# Shaping an antibody interface against a GIY-YIG nuclease family protein

The starting design is an antibody Fv, a pair of heavy and light variable domains, set against a bacterial protein of the GIY-YIG nuclease family. Its heavy chain lies over a strand and neighbouring loops of the target, while its light chain rests against a helix. All structures and binding changes described here are computational predictions, not laboratory observations.

Target sequence: MPYFVYEVVTHPDSGAKLLTYLETYPKYREAKLRVKEERDAHPDRDQQEFRLVFAKNQVEAEKLLSIPRDERVIGDI

Starting design: VH: EVQLVESGGGLVQPGGSLRLSCAASGFTFSSYVMHWVRQATGKGLEWVSGISIYDYTSYPDSVKGRFTISRENAKNSLYLQMNSLRAGDTAVYYCARELLGYDFDKYGMDVWGQGTTVTVSS VL: DIQMTQSPSTLSASVGDRVTITCRASQSILDDLAWYQQKPGKAPKLLIYKATTLQSGVPSRFSGSGSGTEFTLTISSLQPDDFATYYCKQHLDLTTFGQGTKVEIK

Computed backbone of the complex, before any changes:
Amino acid sequence: MPYFVYEVVTHPDSGAKLLTYLETYPKYREAKLRVKEERDAHPDRDQQEFRLVFAKNQVEAEKLLSIPRDERVIGDI
Amino acid sequence: EVQLVESGGGLVQPGGSLRLSCAASGFTFSSYVMHWVRQATGKGLEWVSGISIYDYTSYPDSVKGRFTISRENAKNSLYLQMNSLRAGDTAVYYCARELLGYDFDKYGMDVWGQGTTVTVSS
Amino acid sequence: DIQMTQSPSTLSASVGDRVTITCRASQSILDDLAWYQQKPGKAPKLLIYKATTLQSGVPSRFSGSGSGTEFTLTISSLQPDDFATYYCKQHLDLTTFGQGTKVEIK
Repeated sequence: MPYFVYEVVTHPDSGAKLLTYLETYPKYREAKLRVKEERDAHPDRDQQEFRLVFAKNQVEAEKLLSIPRDERVIGDI
Repeated sequence: EVQLVESGGGLVQPGGSLRLSCAASGFTFSSYVMHWVRQATGKGLEWVSGISIYDYTSYPDSVKGRFTISRENAKNSLYLQMNSLRAGDTAVYYCARELLGYDFDKYGMDVWGQGTTVTVSS
Repeated sequence: DIQMTQSPSTLSASVGDRVTITCRASQSILDDLAWYQQKPGKAPKLLIYKATTLQSGVPSRFSGSGSGTEFTLTISSLQPDDFATYYCKQHLDLTTFGQGTKVEIK
């Protein structure tokens, strides 16, 4: 099952999210390292996030990324 | 309340087989990554297997090819099929669910069962 | 394989002592480390995840630090309830527990 990595940029006025697909990885370690690489390259992030998502496909991944941001507990989705 | 209850442990001869079960309740079972972890008497914890919410499985070399993890989401149940058992497989076997963060980072095993005992002896 | 080594293996302490347990990974595990407490005859209990974040319901005297290869669990003032065995665990690549640290009453 692939791990999807995205850039997520939140528009400061509207709150709308721009999702940019970066890469899909077969292993958690690879996706985790890619997110670390992107975060290290962008240390002054404001409305920009780099996220990994475990999902069946890109449609599901983008649906999950649209859920409001908080400290999510397993099973809340 | 969130609960995991293991069963199926017992005494078995080397080369034999056992099937462990874990019954889950109080949470949406199909939304959690699940694990088996074992502990021999007086020893530390050893991870034995994991299964994702899409049935992707993983094993350490010590049990790969001999043990098979599976789940039945409709029955809120996790299983471990153990074949070609050895004396070194003697342990208490726990099932555990994995806590995930907002970014689907793995956080750790937040709920454990009480364990079921497997003894492999001639 | 990522190996996890804890030190010390056994630690004797008195109530009120500051206790420090160290966990070392054979290669970087980023912040994919959790700490567990286990009492005899009981299943382990999650204390800390993401190396430094306290699990809900865990007393604030517990804290975690470190990243990469070196990690520390600290109990700022040991309480009677804290005599137990503590395990670190990595989950960046498969899952590996440290061998455990038993904290005993002095």

Residues are numbered sequentially along each chain, not by an antibody convention. Binder residues are labelled heavy or light, and unlabelled residues belong to the target.

Heavy CDR-H2 gathers around F54, and heavy CDR-H3 reaches across the strand from R51 to F54 toward the target's C-terminal tail. The light chain meets the helix at Y28, R29, K32, L33 and K36. Each round is compared with the baseline, the best design up to that point.

## The heavy chain across the strand and tail

Round 1 combines heavy Y32S, Y102Q and F104R. Heavy Y32 lies against G75, heavy Y102 hydrogen-bonds to R51 and touches P68 and R69, and heavy F104 contacts V53, F54, L64 and R72. Together, the substitutions are predicted to tighten binding, and this design becomes the baseline.

Heavy S32 has no lasting contact, while heavy Q102 hydrogen-bonds to the backbone of P68 and D70. Heavy R104 still touches F54 and L64, and adds a salt bridge to E60 and a hydrogen bond to the F54 backbone. Heavy D103 also pairs with that backbone. These polar links plausibly anchor the loop, although no single substitution can take the credit.

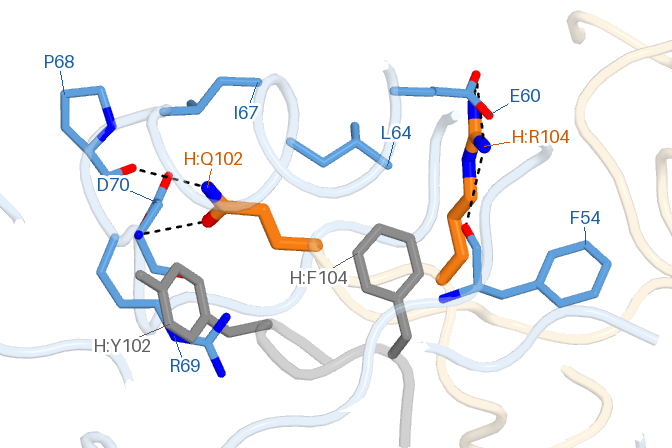
Heavy Y102Q and F104R beside F54, E60, L64, P68 and D70, with old side chains gray, new ones orange and target residues blue. In every panel, a dashed line is a polar contact in that particular model; some don't hold up in repeat predictions, and the text doesn't count them.

Round 2 makes heavy R97S and R104Y, replacing arginines that form salt bridges with D76 and E60, respectively. The change seems to hurt predicted binding, so the baseline stands. The binder shifts, with heavy S97 hydrogen-bonding to R72 and heavy Y104 lying against V53, F54 and R69. Neither replacement is positively charged, and losing the two salt bridges is a likely cost.

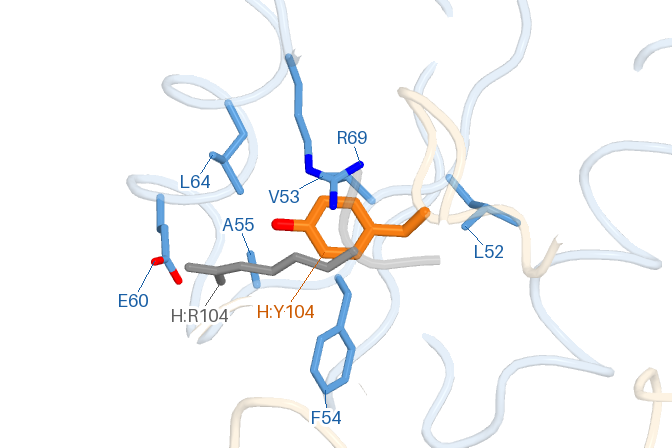
Heavy R104Y near V53, F54, E60 and R69.

Round 3 introduces heavy Y56R, heavy L100P and light L30Y. The original residues respectively contact M1 and P2, graze V73 and G75, and rest on K32 and K36. With these in place, predicted binding falls sharply, and the set is dropped. The model cannot place the variant reliably, so the cause is unknown, though proline could distort CDR-H3.

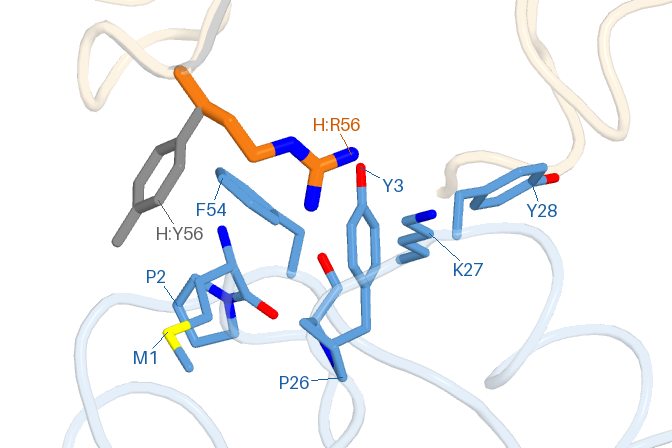
Heavy Y56R near M1, P2 and F54, with the variant overlaid on the earlier design's pose.

Round 4 makes only heavy L99S, at a leucine that contacts V73 and G75. The variant shows greatly reduced binding in the model and is set aside. Serine merely brushes R72, and farther along the loop heavy D103 loses its salt bridge to R51. Leucine's nonpolar bulk against the tail probably helps hold CDR-H3 in position.

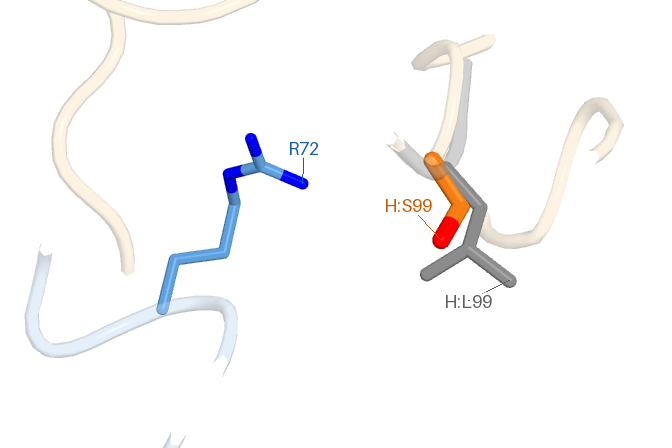
Heavy L99S near R72, with the old binder overlaid on the new pose.

Round 5 tests heavy S32V, where the serine has no consistent target contact. The substitution loosens predicted binding, and serine stays. Valine only skims I74 and G75, while heavy D103 loses its contact with V53 and its backbone bond to F54. A larger side chain here may disturb how CDR-H3 sits, which would also fit the absence of that bond with the original tyrosine.

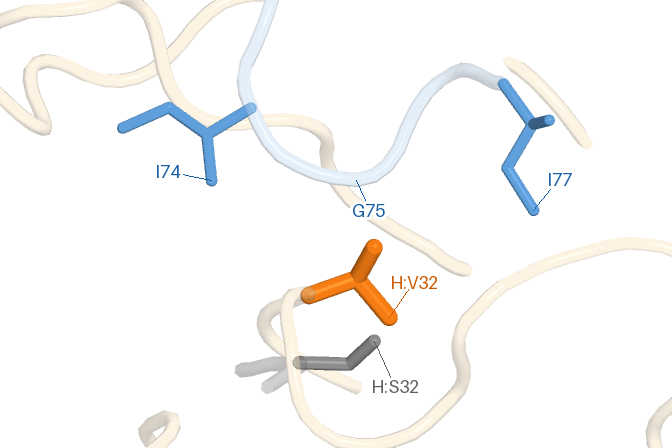
Heavy S32V near I74, G75 and I77.

## CDR-H2 and the light chain's edge

Round 6 makes heavy Y54S. This tyrosine lies against the target's F54, A55 and K56 and hydrogen-bonds to E60. The change seems to hurt predicted binding severely and is not kept. Serine touches only M1. It retains a hydroxyl group, but presumably lacks both the reach to deliver it to E60 and the ring that covers the surface in between.

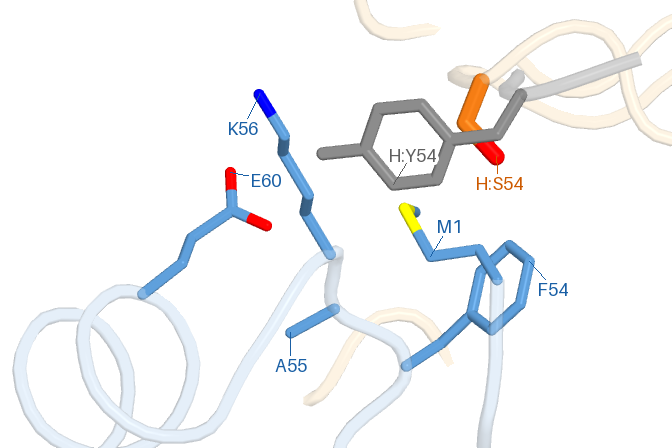
Heavy Y54S near M1, F54, A55, K56 and E60.

Round 7 pairs heavy Y54P, at the same tyrosine, with light L92G, at a leucine resting on R29 and K32. With both in place, computed binding drops steeply, and the baseline holds. No dependable bound structure emerges. Both substitutions remove contact surface and alter backbone flexibility, so either could be responsible.

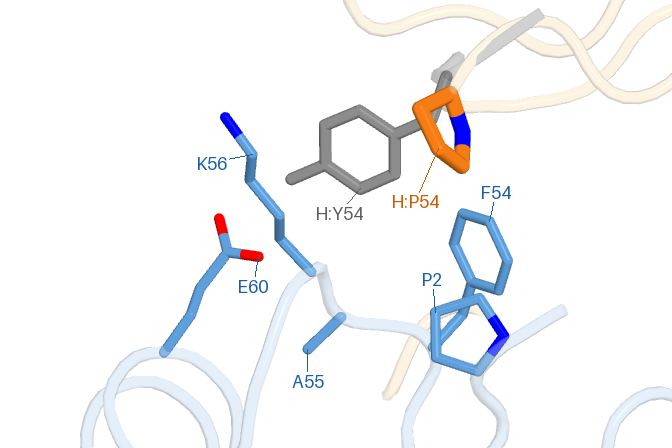
Heavy Y54P near F54, A55, K56 and E60, with the variant overlaid on the earlier design's pose.

Round 8 combines heavy S52T and light L92F. The serine only grazes F54, and the leucine contacts R29 and K32. The variant shows improved predicted binding and becomes the baseline.

Threonine now sits against F54, and phenylalanine adds L33 to the leucine's contacts, although light Q27 loses a hydrogen bond to R29. Arginine and lysine have hydrocarbon stems on which a ring can rest. Fuller packing probably explains the gain, but the two contributions cannot be separated.

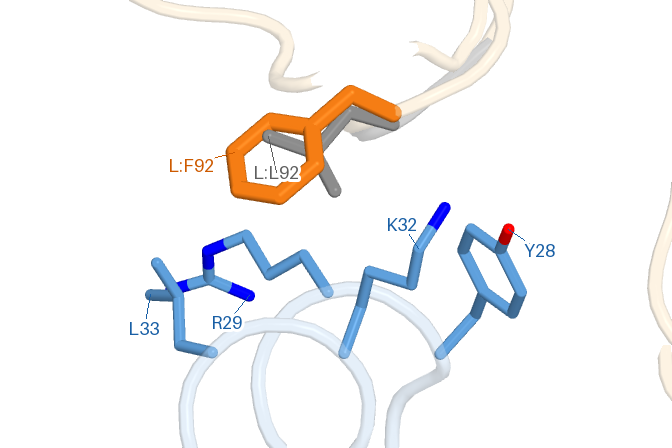
Light L92F near Y28, R29, K32 and L33.

## The CDR-H3 tip and the helix face

Round 9 makes heavy D103T and R104P. Heavy D103 forms salt bridges with R51 and R69, touches V53 and pairs with the F54 backbone. Heavy R104 contacts F54, L64 and E60. The substitutions are predicted to loosen binding and are discarded. Threonine rests on R51 and proline on L52 and V53, while heavy Q102 loses its bonds to the target backbone. Packing alone seems a poor exchange for this polar network.

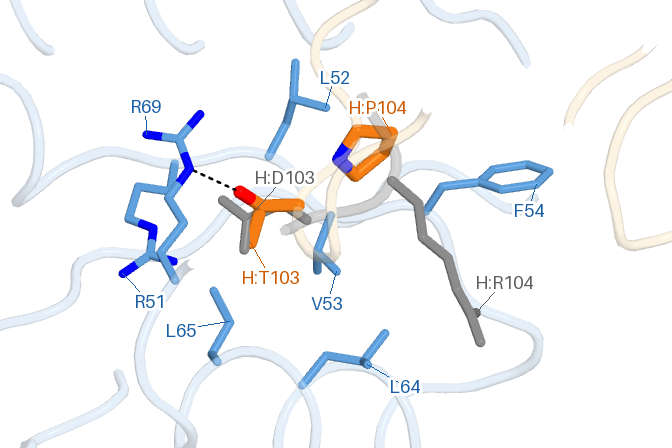
Heavy D103T and R104P near R51, L52, V53, F54 and R69.

Round 10 makes light L30I, where leucine lies on K32 and K36. The change seems to help predicted binding and joins the baseline. Isoleucine keeps both contacts and adds L33, and light D32 now packs against K32 as well. Because the two side chains are isomers, the benefit probably comes from shape, with isoleucine's earlier branch fitting the helix more closely.

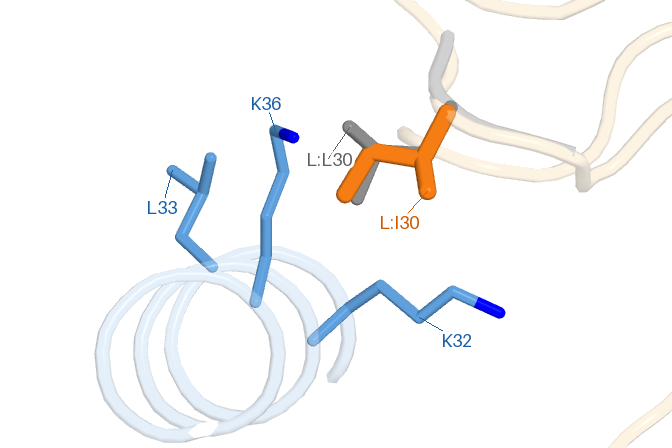
Light L30I near K32, L33 and K36.

Round 11 combines heavy L100G, heavy D103F and light D31N. Heavy L100 now touches I74 and pairs with its backbone, heavy D103 bridges R51 and R69, and light D31 forms a salt bridge with K32. With these substitutions, predicted binding falls, and none is kept.

The binder moves on the target. Glycine loses contact, phenylalanine settles on V53, L64 and L65, and asparagine hydrogen-bonds to K32. The new nonpolar contacts apparently do not repay the lost charge pairs and grip on the tail.

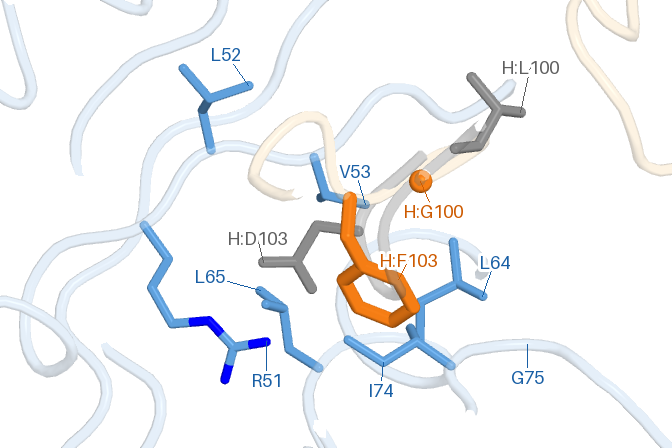
Heavy D103F and L100G near R51, V53, L64, L65 and I74.

Round 12 makes heavy Y54Q and R104M, replacing two residues that each touch F54 and bond to E60. The variant shows much weaker modelled binding and is rejected. Glutamine just brushes A55 and K56, methionine lies against I74, and heavy D103 loses its backbone bond to F54. Removing both partners of E60 probably unsettles this whole region.

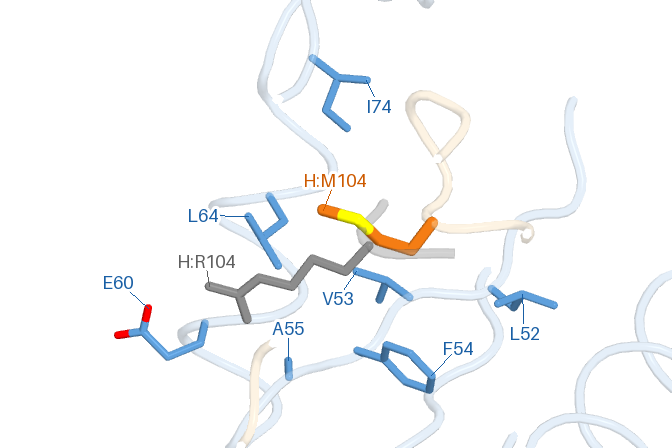
Heavy R104M near F54, E60, L64 and I74.

Round 13 introduces heavy D103N, heavy R104G and light D31L. The original residues form salt bridges with R51 and R69, with E60, and with K32, respectively. The set is predicted to loosen binding greatly, leaving the baseline unchanged. Asparagine touches only V53, glycine grazes Y28 and F54, and leucine finds no stable partner. The lost charge pairing is a likely cause, though it cannot be traced to one position.

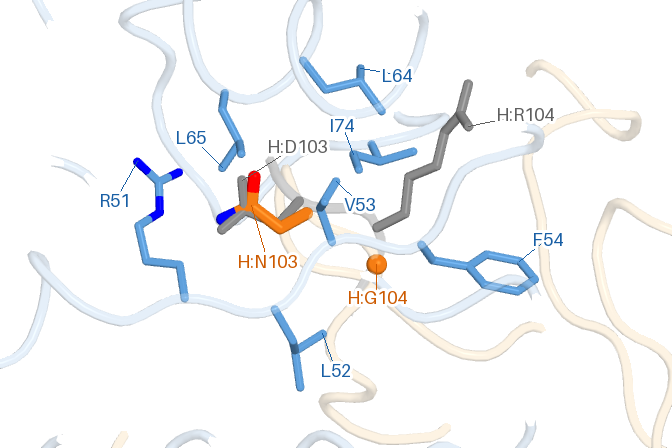
Heavy D103N and R104G near R51, V53, F54 and L64.

Round 14 makes heavy R104L alone, at the arginine that packs against F54 and L64 and bonds to E60 and the F54 backbone. The change seems to hurt predicted binding badly, and arginine stays. Leucine touches F54 and I74 but can form neither polar link. This isolated substitution suggests that the arginine's charged, hydrogen-bonding tip matters. The contacts do not explain why some combined variants lacking it suffer less.

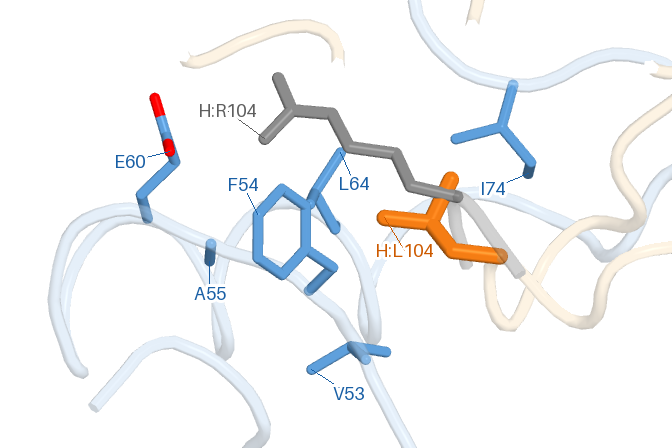
Heavy R104L near F54, E60, L64 and I74.

## Heavy-chain loops facing the C-terminal region

Round 15 tests heavy F27Y, at a CDR-H1 residue with no persistent target contact. With tyrosine in place, predicted binding stays about level, and the baseline keeps phenylalanine. The new residue only skims G75, so its added hydroxyl probably has little to engage.

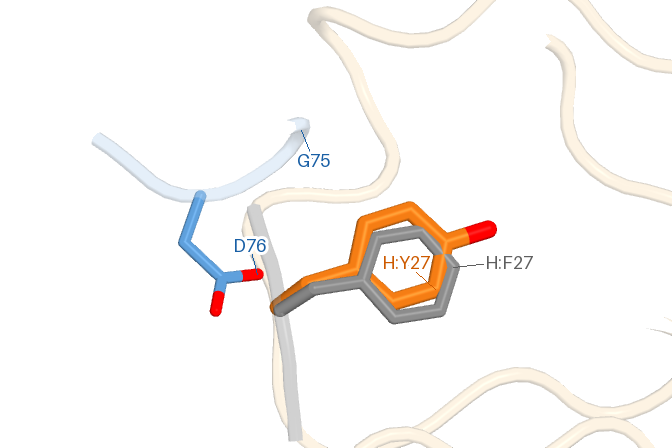
Heavy F27Y near G75 and D76.

Round 16 combines heavy Q102Y, D103V and R104Y. Heavy Q102 hydrogen-bonds to the backbone of I67 and P68 and touches R69, while the other two hold the salt bridges to R51, R69 and E60. The variant shows reduced predicted binding and is not adopted.

Heavy Y102 hydrogen-bonds to K17 and the L65 backbone, heavy V103 contacts V53, L64 and L65, and heavy Y104 rests on F54. Heavy L99 and L100 lose links to the tail. Again, the new contacts seem unable to replace the charged ones.

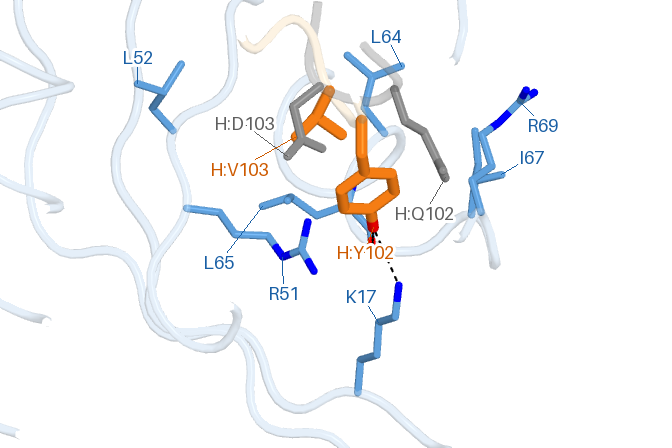
Heavy Q102Y and D103V near K17, R51, L64, L65 and R69.

## What the target asks of a binder

The best design is the baseline from round 10, carrying heavy Y32S, S52T, Y102Q and F104R with light L30I and L92F. Its interface is modelled with confidence, and its predicted binding is far better than that of the starting design.

Final design: VH: EVQLVESGGGLVQPGGSLRLSCAASGFTFSSSVMHWVRQATGKGLEWVSGITIYDYTSYPDSVKGRFTISRENAKNSLYLQMNSLRAGDTAVYYCARELLGQDRDKYGMDVWGQGTTVTVSS VL: DIQMTQSPSTLSASVGDRVTITCRASQSIIDDLAWYQQKPGKAPKLLIYKATTLQSGVPSRFSGSGSGTEFTLTISSLQPDDFATYYCKQHFDLTTFGQGTKVEIK

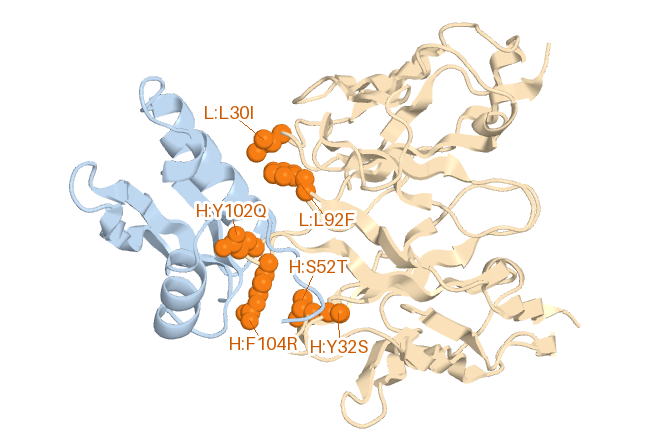
The final complex, with the target pale blue, the binder pale orange and side chains that differ from the start shown as orange spheres.

Around the target's F54 and E60, the predictions favor tyrosine at heavy 54 and arginine at heavy 104, each combining packing with polar bonds. They also favor leucine at heavy 99 against the tail. Single substitutions support all three. With less certainty, because the evidence comes from combinations, they favor aspartate at heavy 103 for R51 and R69, glutamine at heavy 102 for the loop backbone, and threonine at heavy 52 beside F54.

On the helix, the predictions favor nonpolar side chains that reach L33, namely isoleucine at light 30 and probably phenylalanine at light 92. Aspartates at light 31, 32 and 93 complement K32 and R29, though none is tested alone. The changes to avoid are shrinking heavy 54 or 99, replacing the small serine at heavy 32 with valine, and trading the charged tip of CDR-H3 for nonpolar contact.